# Fitting an antibody Fv to the FAD assembly factor SdhE

How can an antibody grip a surface where oily side chains lie among charged ones? The site on SdhE, an FAD assembly factor from Alphaproteobacteria, posed this problem: its helices and loops mixed leucine, isoleucine and aromatic rings with lysine, arginine and glutamate. Burying nonpolar surface is usually favorable, but burying a charge without a partner is costly.

Target sequence: MQNIETKRKQLLYRSTHRGCKETDILIGEFAEKYIPSFSLQELLDYERVLEIDDVILYDLICEKISPEDSLVDSKIIKLIINFNRIRINAA

Starting antibody: VH: QVQLQESGPGLVKPSETLSLTCSVSGGSKSVPFWTWIRQPPGKGLEWVGYILDSGRTAYNPSLKSRITISVAPSKNHFSLELTSMTAADTAVYYCARAGLESAGGPDYWGQGTLVTVSS VL: DIVMTQSPVSLPVTPGEPASISCNSSQSLSKYSGLIFIDWYLQKPGQSPKLMIYLNSDRAFGVPDRFSGSGSGTDFTLKISRVEAEDVGVYYCMQTAQLPHTFGPGTRVDIK

Folding the sequences together gives this model.
Amino acid sequence: MQNIETKRKQLLYRSTHRGCKETDILIGEFAEKYIPSFSLQELLDYERVLEIDDVILYDLICEKISPEDSLVDSKIIKLIINFNRIRINAA
Amino acid sequence: QVQLQESGPGLVKPSETLSLTCSVSGGSKSVPFWTWIRQPPGKGLEWVGYILDSGRTAYNPSLKSRITISVAPSKNHFSLELTSMTAADTAVYYCARAGLESAGGPDYWGQGTLVTVSS
Amino acid sequence: DIVMTQSPVSLPVTPGEPASISCNSSQSLSKYSGLIFIDWYLQKPGQSPKLMIYLNSDRAFGVPDRFSGSGSGTDFTLKISRVEAEDVGVYYCMQTAQLPHTFGPGTRVDIK
Repeated sequence: MQNIETKRKQLLYRSTHRGCKETDILIGEFAEKYIPSFSLQELLDYERVLEIDDVILYDLICEKISPEDSLVDSKIIKLIINFNRIRINAA
Repeated sequence: QVQLQESGPGLVKPSETLSLTCSVSGGSKSVPFWTWIRQPPGKGLEWVGYILDSGRTAYNPSLKSRITISVAPSKNHFSLELTSMTAADTAVYYCARAGLESAGGPDYWGQGTLVTVSS
Repeated sequence: DIVMTQSPVSLPVTPGEPASISCNSSQSLSKYSGLIFIDWYLQKPGQSPKLMIYLNSDRAFGVPDRFSGSGSGTDFTLKISRVEAEDVGVYYCMQTAQLPHTFGPGTRVDIK
């Protein structure tokens, strides 16, 4: 079983090194703020979100596609959406 | 459990600047952001603005030119300054924590402090 | 700005009976994500507001299951299945769909 701190470091790295500038920005700031406080279950849920293709993930986070065949009930996706809305509105 | 407490003067003269501080204590796993809300006596609630830990802010446009919200480097208090006070600004002022779970709405509130603008 | 309205203005209740409070927004609070950006607060006499329901239907920690929220688009309802004496106060809806965040004018719930 992975050590929780090893998982935190792994997921933070993956969140900031996806290779797409738009998703690195949207996901990276969220990860830096929230990964330190995630429980093991939240980290596992977050890992599943990172498995989503970059184009699809970006469109979900920016609310450009319908959630009907998506992760609308995902707590993690909801948090990311809310984080980015609040951050974008602040100056 | 997060605790918030407003402090500052209860009486402000017209045209002067209100300065309030909110003390934050207690642990939280969430990464919060900090909000001011006010309530004129006997009336409803009005969102004033919020501040992120980064120092970035969002203000109610109806008050925008008069508001400054700031957060201490230690993150254990944040403040509100509201310039050019008038009788219309008499209200109970609440500080609050906003969380992502509540979609940016306040989930923990201070007890409130009455600020009266009196000539 | 999104204008929030509430009805009724005042709601006298008898303990043990159901109560229903309506909130209406001038614009849809629903987004593509399926999130519905409305919260409900209770302000008991002499106290600060307390979060009761967030994201339309999720109960805040410690809120009894007799409280439920529902609705979509621009029409929303807070229901109390059996009112208790401790439920008196003013209920506010609040939208977080866009800035500025705005509250409804409040519904006063009192014992008859």

All structures were computed, and every effect reflects a prediction model's score for the interface, not a measurement. The prefixes H: and L: mark the antibody's heavy and light chains, numbered sequentially, and residues without a prefix belong to SdhE. Each mutant was built from the best design so far and compared with it.

## H:Glu101Tyr

Tyrosine in place of H:Glu101, in CDR-H3, was predicted to destabilize the complex greatly. The glutamate had rested against Leu79. An aromatic ring might suit such a neighbor, but the mutant had no reliable pose, so contacts could not explain the loss. Glutamate stayed.

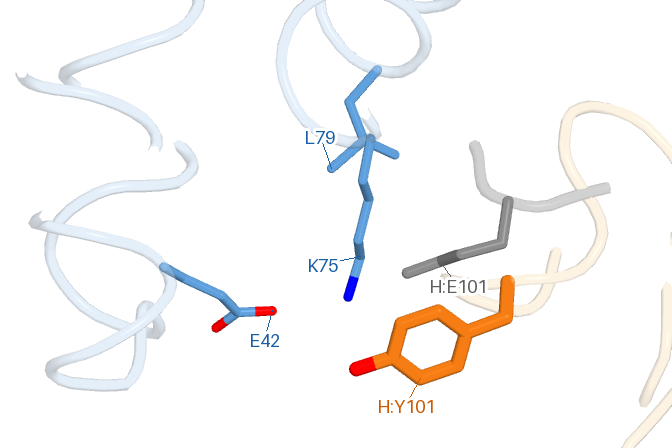
Tyrosine in place of H:Glu101, overlaid on the earlier pose near Glu42, Lys75 and Leu79, with the old side chain gray, the new one orange and target residues blue. Throughout, dashed lines are the polar contacts of just the one model drawn; the description keeps to bonds found in a majority of the models.

## L:Ser33Thr

Threonine in place of L:Ser33, in CDR-L1, was inferior by the score. The serine had touched Glu63 and hydrogen-bonded to it. Threonine retains a hydroxyl but adds a methyl group, perhaps too much for this spot, although the model could not place the mutant with confidence.

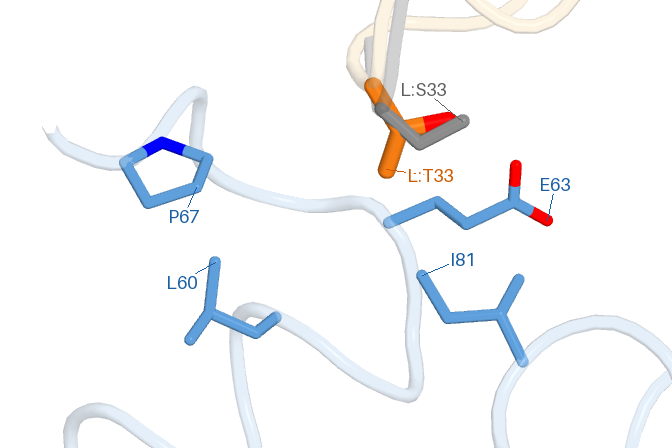
Threonine in place of L:Ser33, with Leu60, Glu63, Pro67 and Ile81.

## H:Arg56Asp and L:Ser33Leu

Aspartate in place of H:Arg56, together with leucine in place of L:Ser33, was predicted to destabilize the complex severely. The arginine, in CDR-H2, had lain against Ala90 and Ala91, close to the like charge of Arg87. Aspartate could have relieved that repulsion but offered less packing surface, while leucine could not hydrogen-bond to Glu63. No dependable pose emerged, and either mutation might have been responsible.

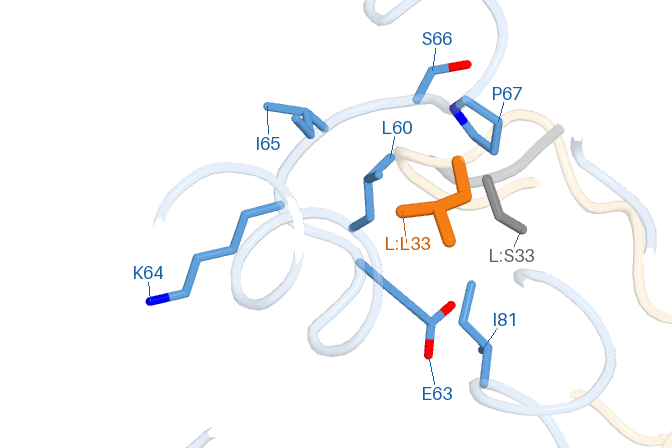
Leucine in place of L:Ser33, with Glu63, Lys64, Ile65 and Ser66 among the target residues.

## L:Leu35Thr

With threonine in place of L:Leu35, the design was far inferior by the score. This CDR-L1 leucine had packed against Lys78, whose long hydrocarbon stem can serve as a nonpolar surface. A shorter, more polar residue may have covered it poorly, but the mutant's pose was too uncertain to tell.

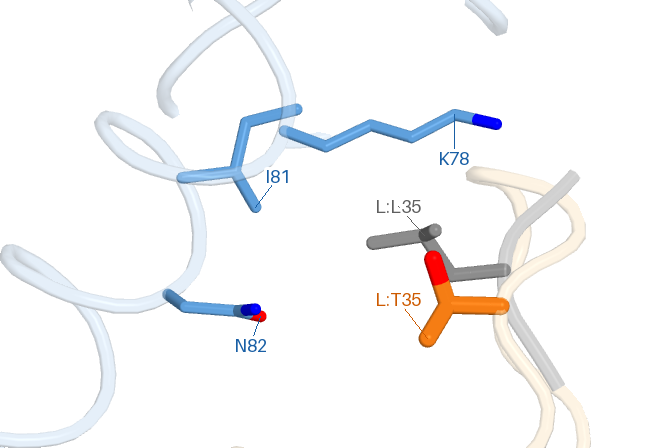
Threonine in place of L:Leu35, beside Lys78, Ile81 and Asn82.

## H:Ala58Arg and L:Ser33Glu

Arginine in place of H:Ala58 and glutamate in place of L:Ser33 brought a large predicted destabilization. The alanine, in CDR-H2, had only grazed Asn89 and Ala90, and the serine had bonded to Glu63. Both replacements added bulk, and the glutamate risked repelling Glu63. With no trustworthy pose and two simultaneous mutations, the cause remained open. The starting antibody was still the best design so far.

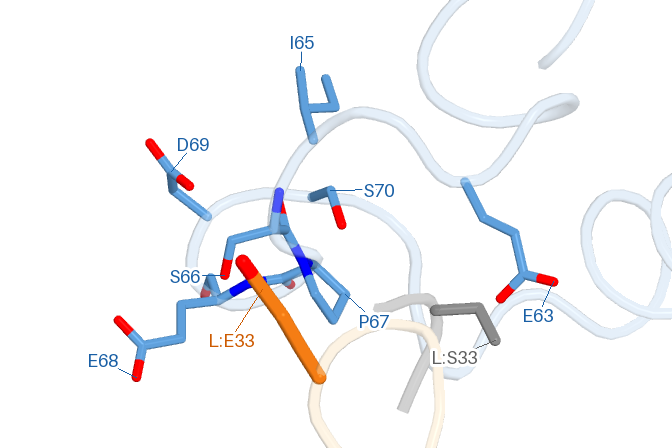
Glutamate in place of L:Ser33, overlaid on the earlier pose near Glu63, Ser66, Glu68 and Asp69.

## H:Pro32Leu and H:Phe33Asn

Leucine in place of H:Pro32 and asparagine in place of H:Phe33, both in CDR-H1, were predicted to stabilize the complex. The proline had made no consistent contact, whereas leucine reached Phe83 and Ile86 on the target's last helix. Asparagine touched Ile86, as the phenylalanine had. Elsewhere, H:Leu52 gained contact with Arg87, and H:Leu100 gained Phe30 but lost its packing against Asn82, while H:Val31 stopped packing against Tyr34.

Better coverage of a hydrophobic patch was a plausible explanation, though neither mutation was tested alone. The pair was carried forward.

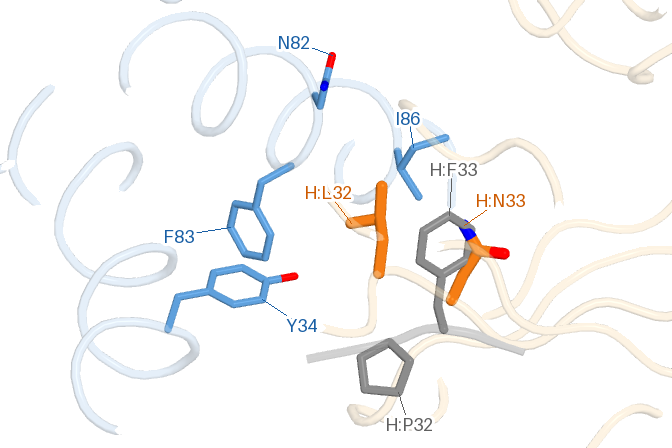
Leucine in place of H:Pro32 and asparagine in place of H:Phe33, with Tyr34, Asn82, Phe83 and Ile86.

## H:Glu101Tyr on the altered CDR-H1

Tyrosine in place of H:Glu101, tried on this new background, was superior by the score. Here the glutamate had only brushed Leu79 and Asn82. Tyrosine packed against Leu79 and Glu42 and hydrogen-bonded to the latter, matching a mixed surface with its ring and hydroxyl. Nearby, H:Val31 shifted its backbone hydrogen bond from Tyr34 to Lys33, H:Leu100 formed one to Tyr34, and H:Asn33 loosened from Ile86.

The same mutation had fared very badly in the starting antibody, so its value depended on context. The CDR-H1 changes may have seated the antibody in a way that accommodated the ring. Tyrosine was kept.

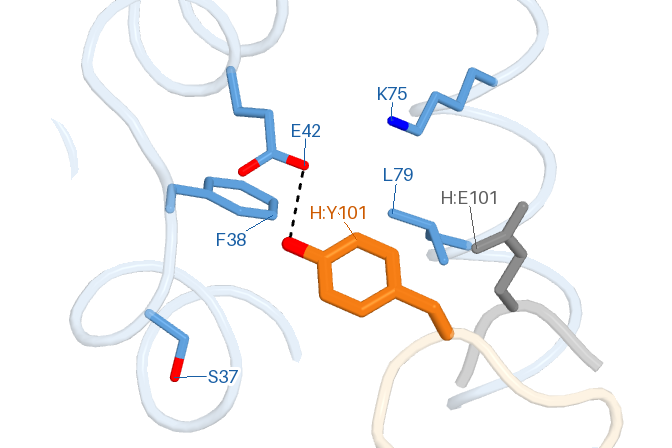
Tyrosine in place of H:Glu101, with Phe38, Glu42, Lys75 and Leu79.

## H:Ser30Arg, H:Asn33Tyr and H:Ala103Arg

Arginine in place of H:Ser30, tyrosine in place of H:Asn33 and arginine in place of H:Ala103 were together predicted to destabilize the complex strongly. The serine and asparagine had lightly touched Ser37 and Ile86, respectively, and the alanine's backbone had hydrogen-bonded to Arg85. Extra positive charge may have been unwelcome on a surface rich in lysine and arginine, but the pose was unresolved and no single mutation could be blamed.

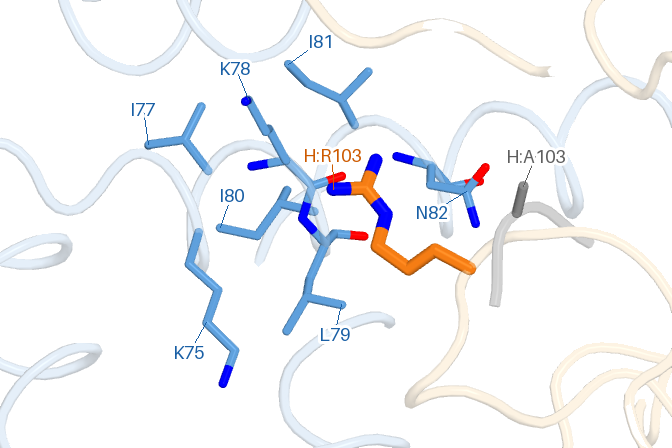
Arginine in place of H:Ala103, overlaid on the earlier pose near Lys75, Lys78, Leu79 and Asn82.

## H:Arg56Glu

Glutamate in place of H:Arg56 proved far inferior by the score. Despite its charge, the arginine had hydrogen-bonded to the backbones of Arg87 and Ala90 and packed against Ala90 and Ala91. A carboxylate cannot donate hydrogen bonds to backbone carbonyls. The mutant lacked a credible pose, but the outcome suggested that these interactions outweighed the repulsion from Arg87.

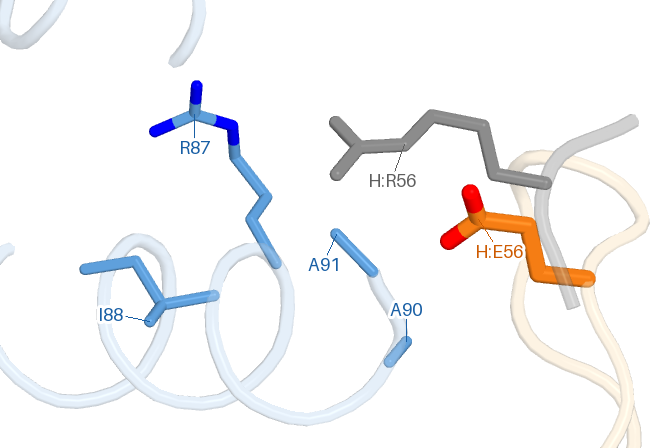
Glutamate in place of H:Arg56, near Arg87, Ile88, Ala90 and Ala91.

## H:Leu52Asp

Aspartate in place of H:Leu52, in CDR-H2, was predicted to destabilize the complex sharply. Leucine had packed against Arg87 and Ala90. The mutant could not be placed reliably, but a possible lesson was that a nearby arginine does not guarantee a useful salt bridge when nonpolar packing must be sacrificed.

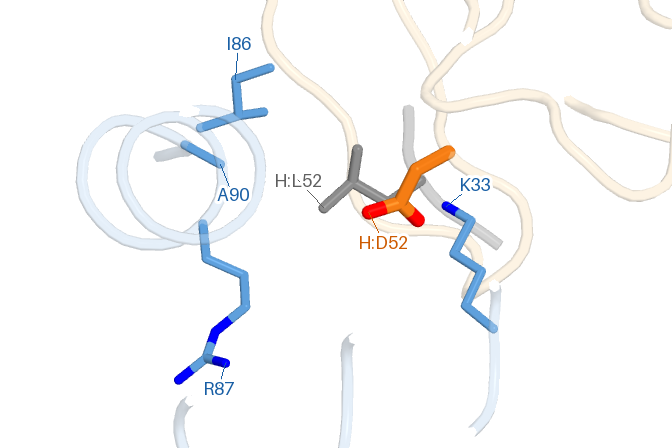
Aspartate in place of H:Leu52, with Lys33, Ile86, Arg87 and Ala90.

## H:Ala58Val

Valine in place of H:Ala58 left the design far inferior by the score. It packed against Asn89 and Ala90, which alanine had scarcely reached. However, H:Arg56 lost its hydrogen bond to the Ala90 backbone, and L:Tyr32 lost contact with Ile65. The added bulk may have nudged the target away from more valuable partners, so alanine remained.

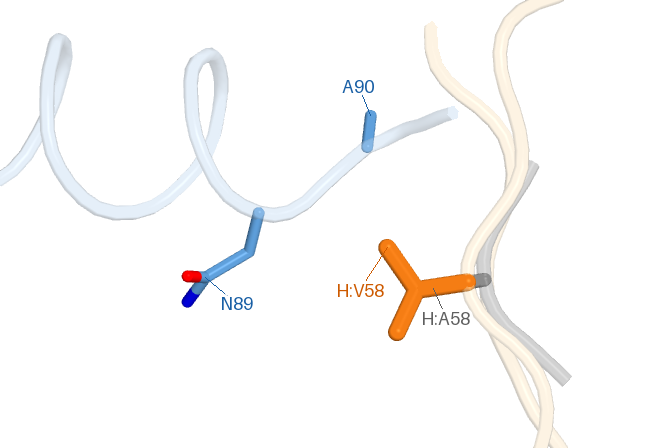
Valine in place of H:Ala58, beside Asn89 and Ala90.

## H:Leu100Val

For valine in place of H:Leu100, in CDR-H3, the prediction was a large destabilization. Both residues packed against Lys33 and Tyr34 and made a backbone hydrogen bond to Tyr34, so the contacts did not explain the difference. The shorter valine may simply have filled the space less well.

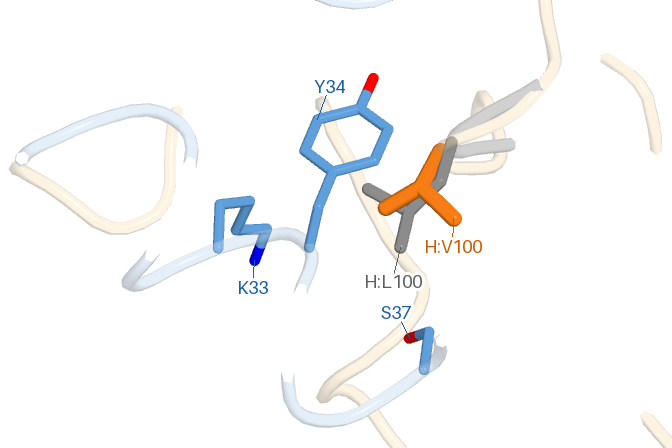
Valine in place of H:Leu100, with Lys33, Tyr34 and Ser37.

## H:Asp53Glu, L:Tyr32Pro and L:Phe37Tyr

Glutamate in place of H:Asp53, proline in place of L:Tyr32 and tyrosine in place of L:Phe37 were jointly predicted to stabilize the complex. In CDR-H2, glutamate preserved the aspartate's salt bridge with Lys33. In CDR-L1, proline touched only Lys64, where tyrosine had also covered Glu63 and Ile65. L:Tyr37 maintained the phenylalanine's packing against Arg85 while gaining both packing and a hydrogen bond with Glu63.

H:Asn33 regained Ile86, although backbone hydrogen bonds from H:Ala103 to Arg85 and from L:Ser33 to Glu63 disappeared. The new hydroxyl may have helped, and proline may have stiffened its loop, but their contributions could not be separated. All three mutations entered the best design so far.

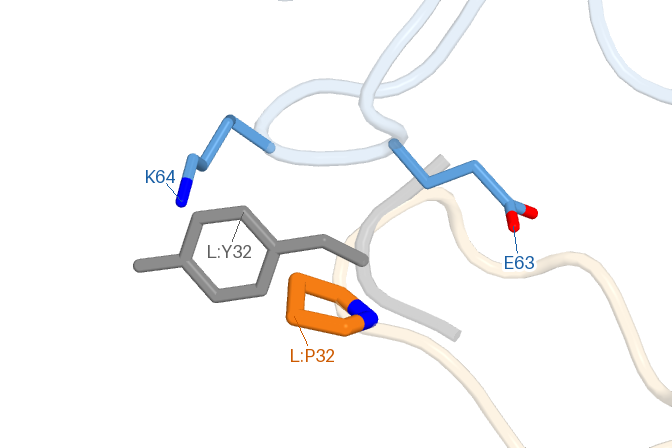
Proline in place of L:Tyr32, with Glu63 and Lys64 and the earlier antibody overlaid on the new pose.

## H:Thr57Ile

Isoleucine in place of H:Thr57 left the score essentially unchanged. Both residues formed a backbone-to-backbone hydrogen bond between CDR-H2 and the terminal Ala91. Such a bond needs no particular side chain, which probably explained the tolerance. Threonine was retained.

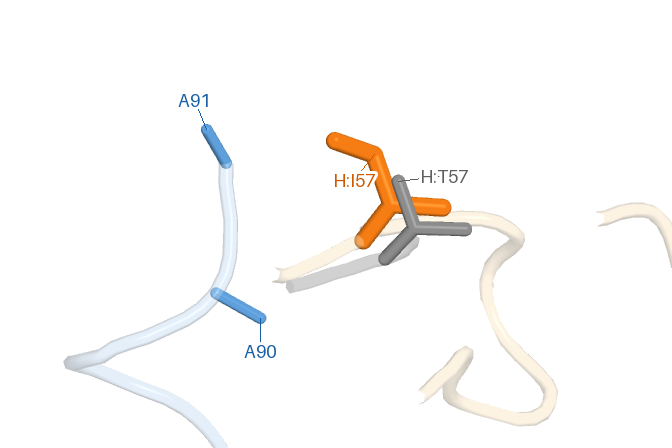
Isoleucine in place of H:Thr57, beside Ala90 and Ala91.

## H:Ser102Asp

Aspartate in place of H:Ser102, in CDR-H3, was inferior by the score. The serine's backbone had hydrogen-bonded to Asn82, whereas aspartate made no lasting contact. H:Asn33 also lost Ile86, though H:Arg56 gained packing against Arg87. The charged side chain may have shifted the loop, showing that even a backbone bond can be vulnerable to mutation.

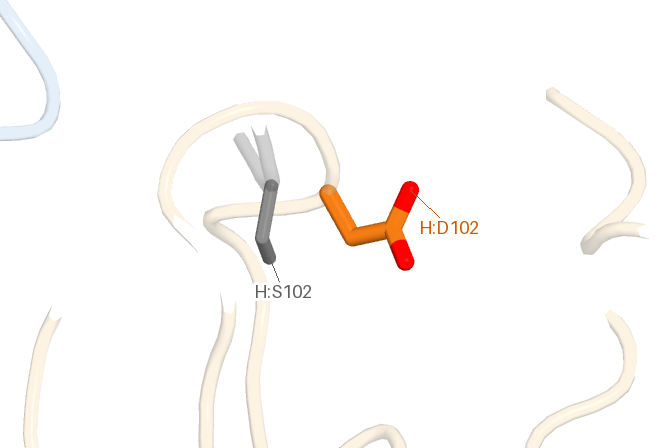
Aspartate in place of H:Ser102, with no target residue close enough to be drawn.

## H:Ala103Leu

Leucine in place of H:Ala103 was predicted to stabilize the complex. Alanine had by then only skimmed Asn82, but leucine extended from CDR-H3 to Lys78 and Leu79. It probably buried more nonpolar surface, and it disturbed no other contacts. This mutant became the best design so far.

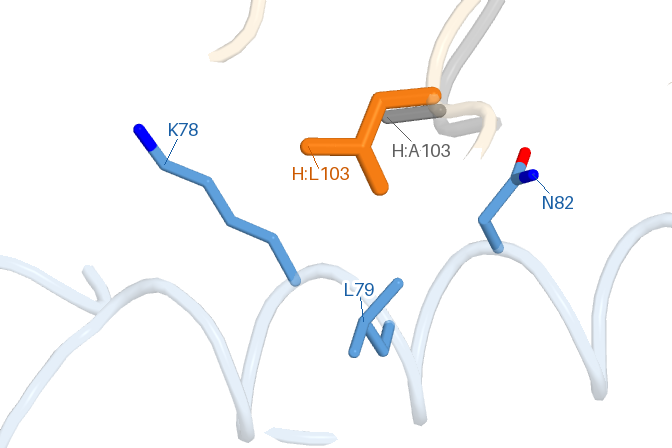
Leucine in place of H:Ala103, with Lys78, Leu79 and Asn82.

## L:Leu99Ile

With isoleucine in place of L:Leu99, in CDR-L3, predicted stability stayed about the same. Both isomers packed against Asn89, suggesting that this contact was insensitive to where the side chain branched. Leucine stayed.

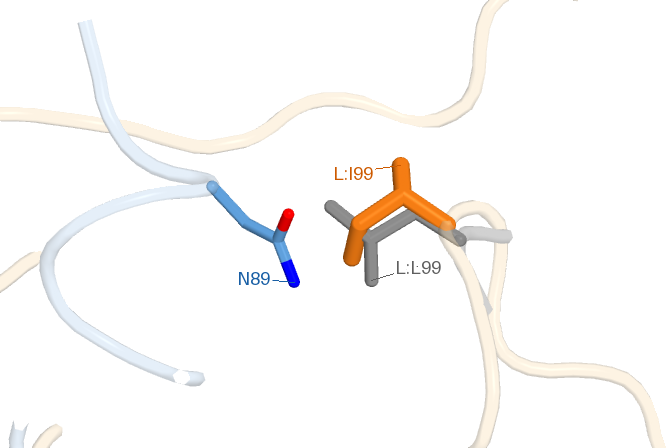
Isoleucine in place of L:Leu99, beside Asn89.

## H:Arg56Phe

Phenylalanine in place of H:Arg56 was predicted to destabilize the complex. It removed the like charge near Arg87 and still touched Ala90, but lost the Ala91 contact and the hydrogen bond to the Ala90 backbone. New contacts, including a salt bridge between L:Asp58 and Lys78, came with CDR-H1 losses at Lys33, Phe83 and Ile86. As with the acidic replacements, the arginine's reach and hydrogen bonding appeared hard to replace.

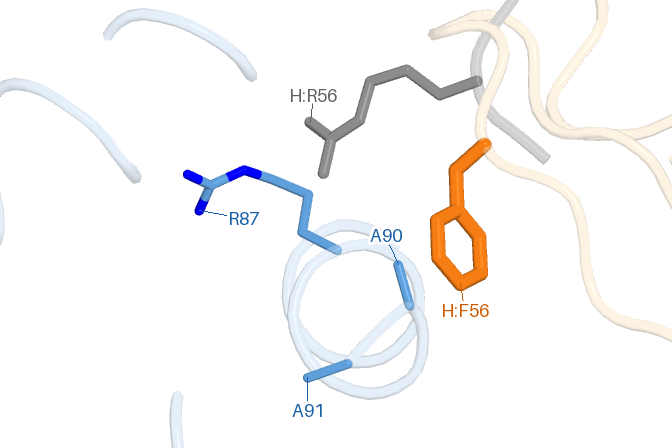
Phenylalanine in place of H:Arg56, near Arg87, Ala90 and Ala91.

## The resulting design

The overall best was the mutant that introduced H:Leu103. It also carried H:Leu32, H:Asn33, H:Glu53, H:Tyr101, L:Pro32 and L:Tyr37. It was far superior to the starting antibody by the score, and its interface was predicted with confidence.

Final antibody: VH: QVQLQESGPGLVKPSETLSLTCSVSGGSKSVLNWTWIRQPPGKGLEWVGYILESGRTAYNPSLKSRITISVAPSKNHFSLELTSMTAADTAVYYCARAGLYSLGGPDYWGQGTLVTVSS VL: DIVMTQSPVSLPVTPGEPASISCNSSQSLSKPSGLIYIDWYLQKPGQSPKLMIYLNSDRAFGVPDRFSGSGSGTDFTLKISRVEAEDVGVYYCMQTAQLPHTFGPGTRVDIK

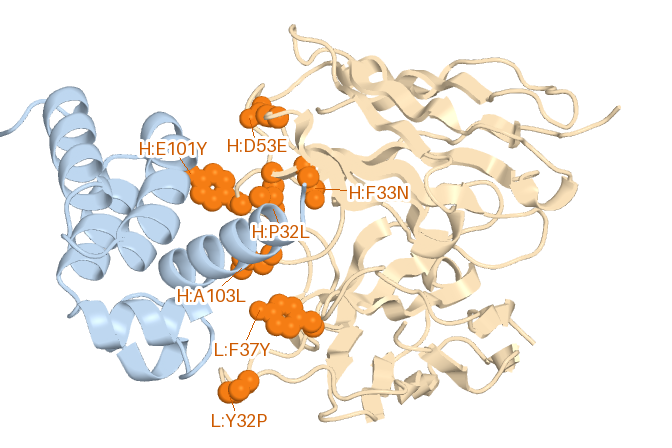
The whole final complex, with SdhE pale blue, the antibody pale orange and side chains that differ from the start as orange spheres.

## What SdhE wants from a binder

The predictions favored leucines spread across the target's helices and tail: H:Leu32 on Phe83 and Ile86, H:Leu52 on Arg87 and Ala90, H:Leu100 on Lys33 and Tyr34, H:Leu103 on Lys78 and Leu79, and L:Leu35, which ended up on Ile81. Tyrosines suited the mixed surfaces, packing while hydrogen-bonding: H:Tyr50 to the Ile86 backbone, L:Tyr37 to Glu63, and H:Tyr101 to Glu42, this last favored only after CDR-H1 had changed.

Among polar residues, the modelled interface retained an acid at H:53 opposite Lys33, arginine at H:56 along the target's tail, and small serines at L:33 and H:102. H:57 and L:99 each tolerated isoleucine.

The predictions argued against shortening the contacting leucines, enlarging H:Ala58 or L:Ser33, and introducing acids at H:52, H:56 or H:102. On this positively charged surface, they favored close packing and well-placed hydrogen bonds over simply adding opposite charge.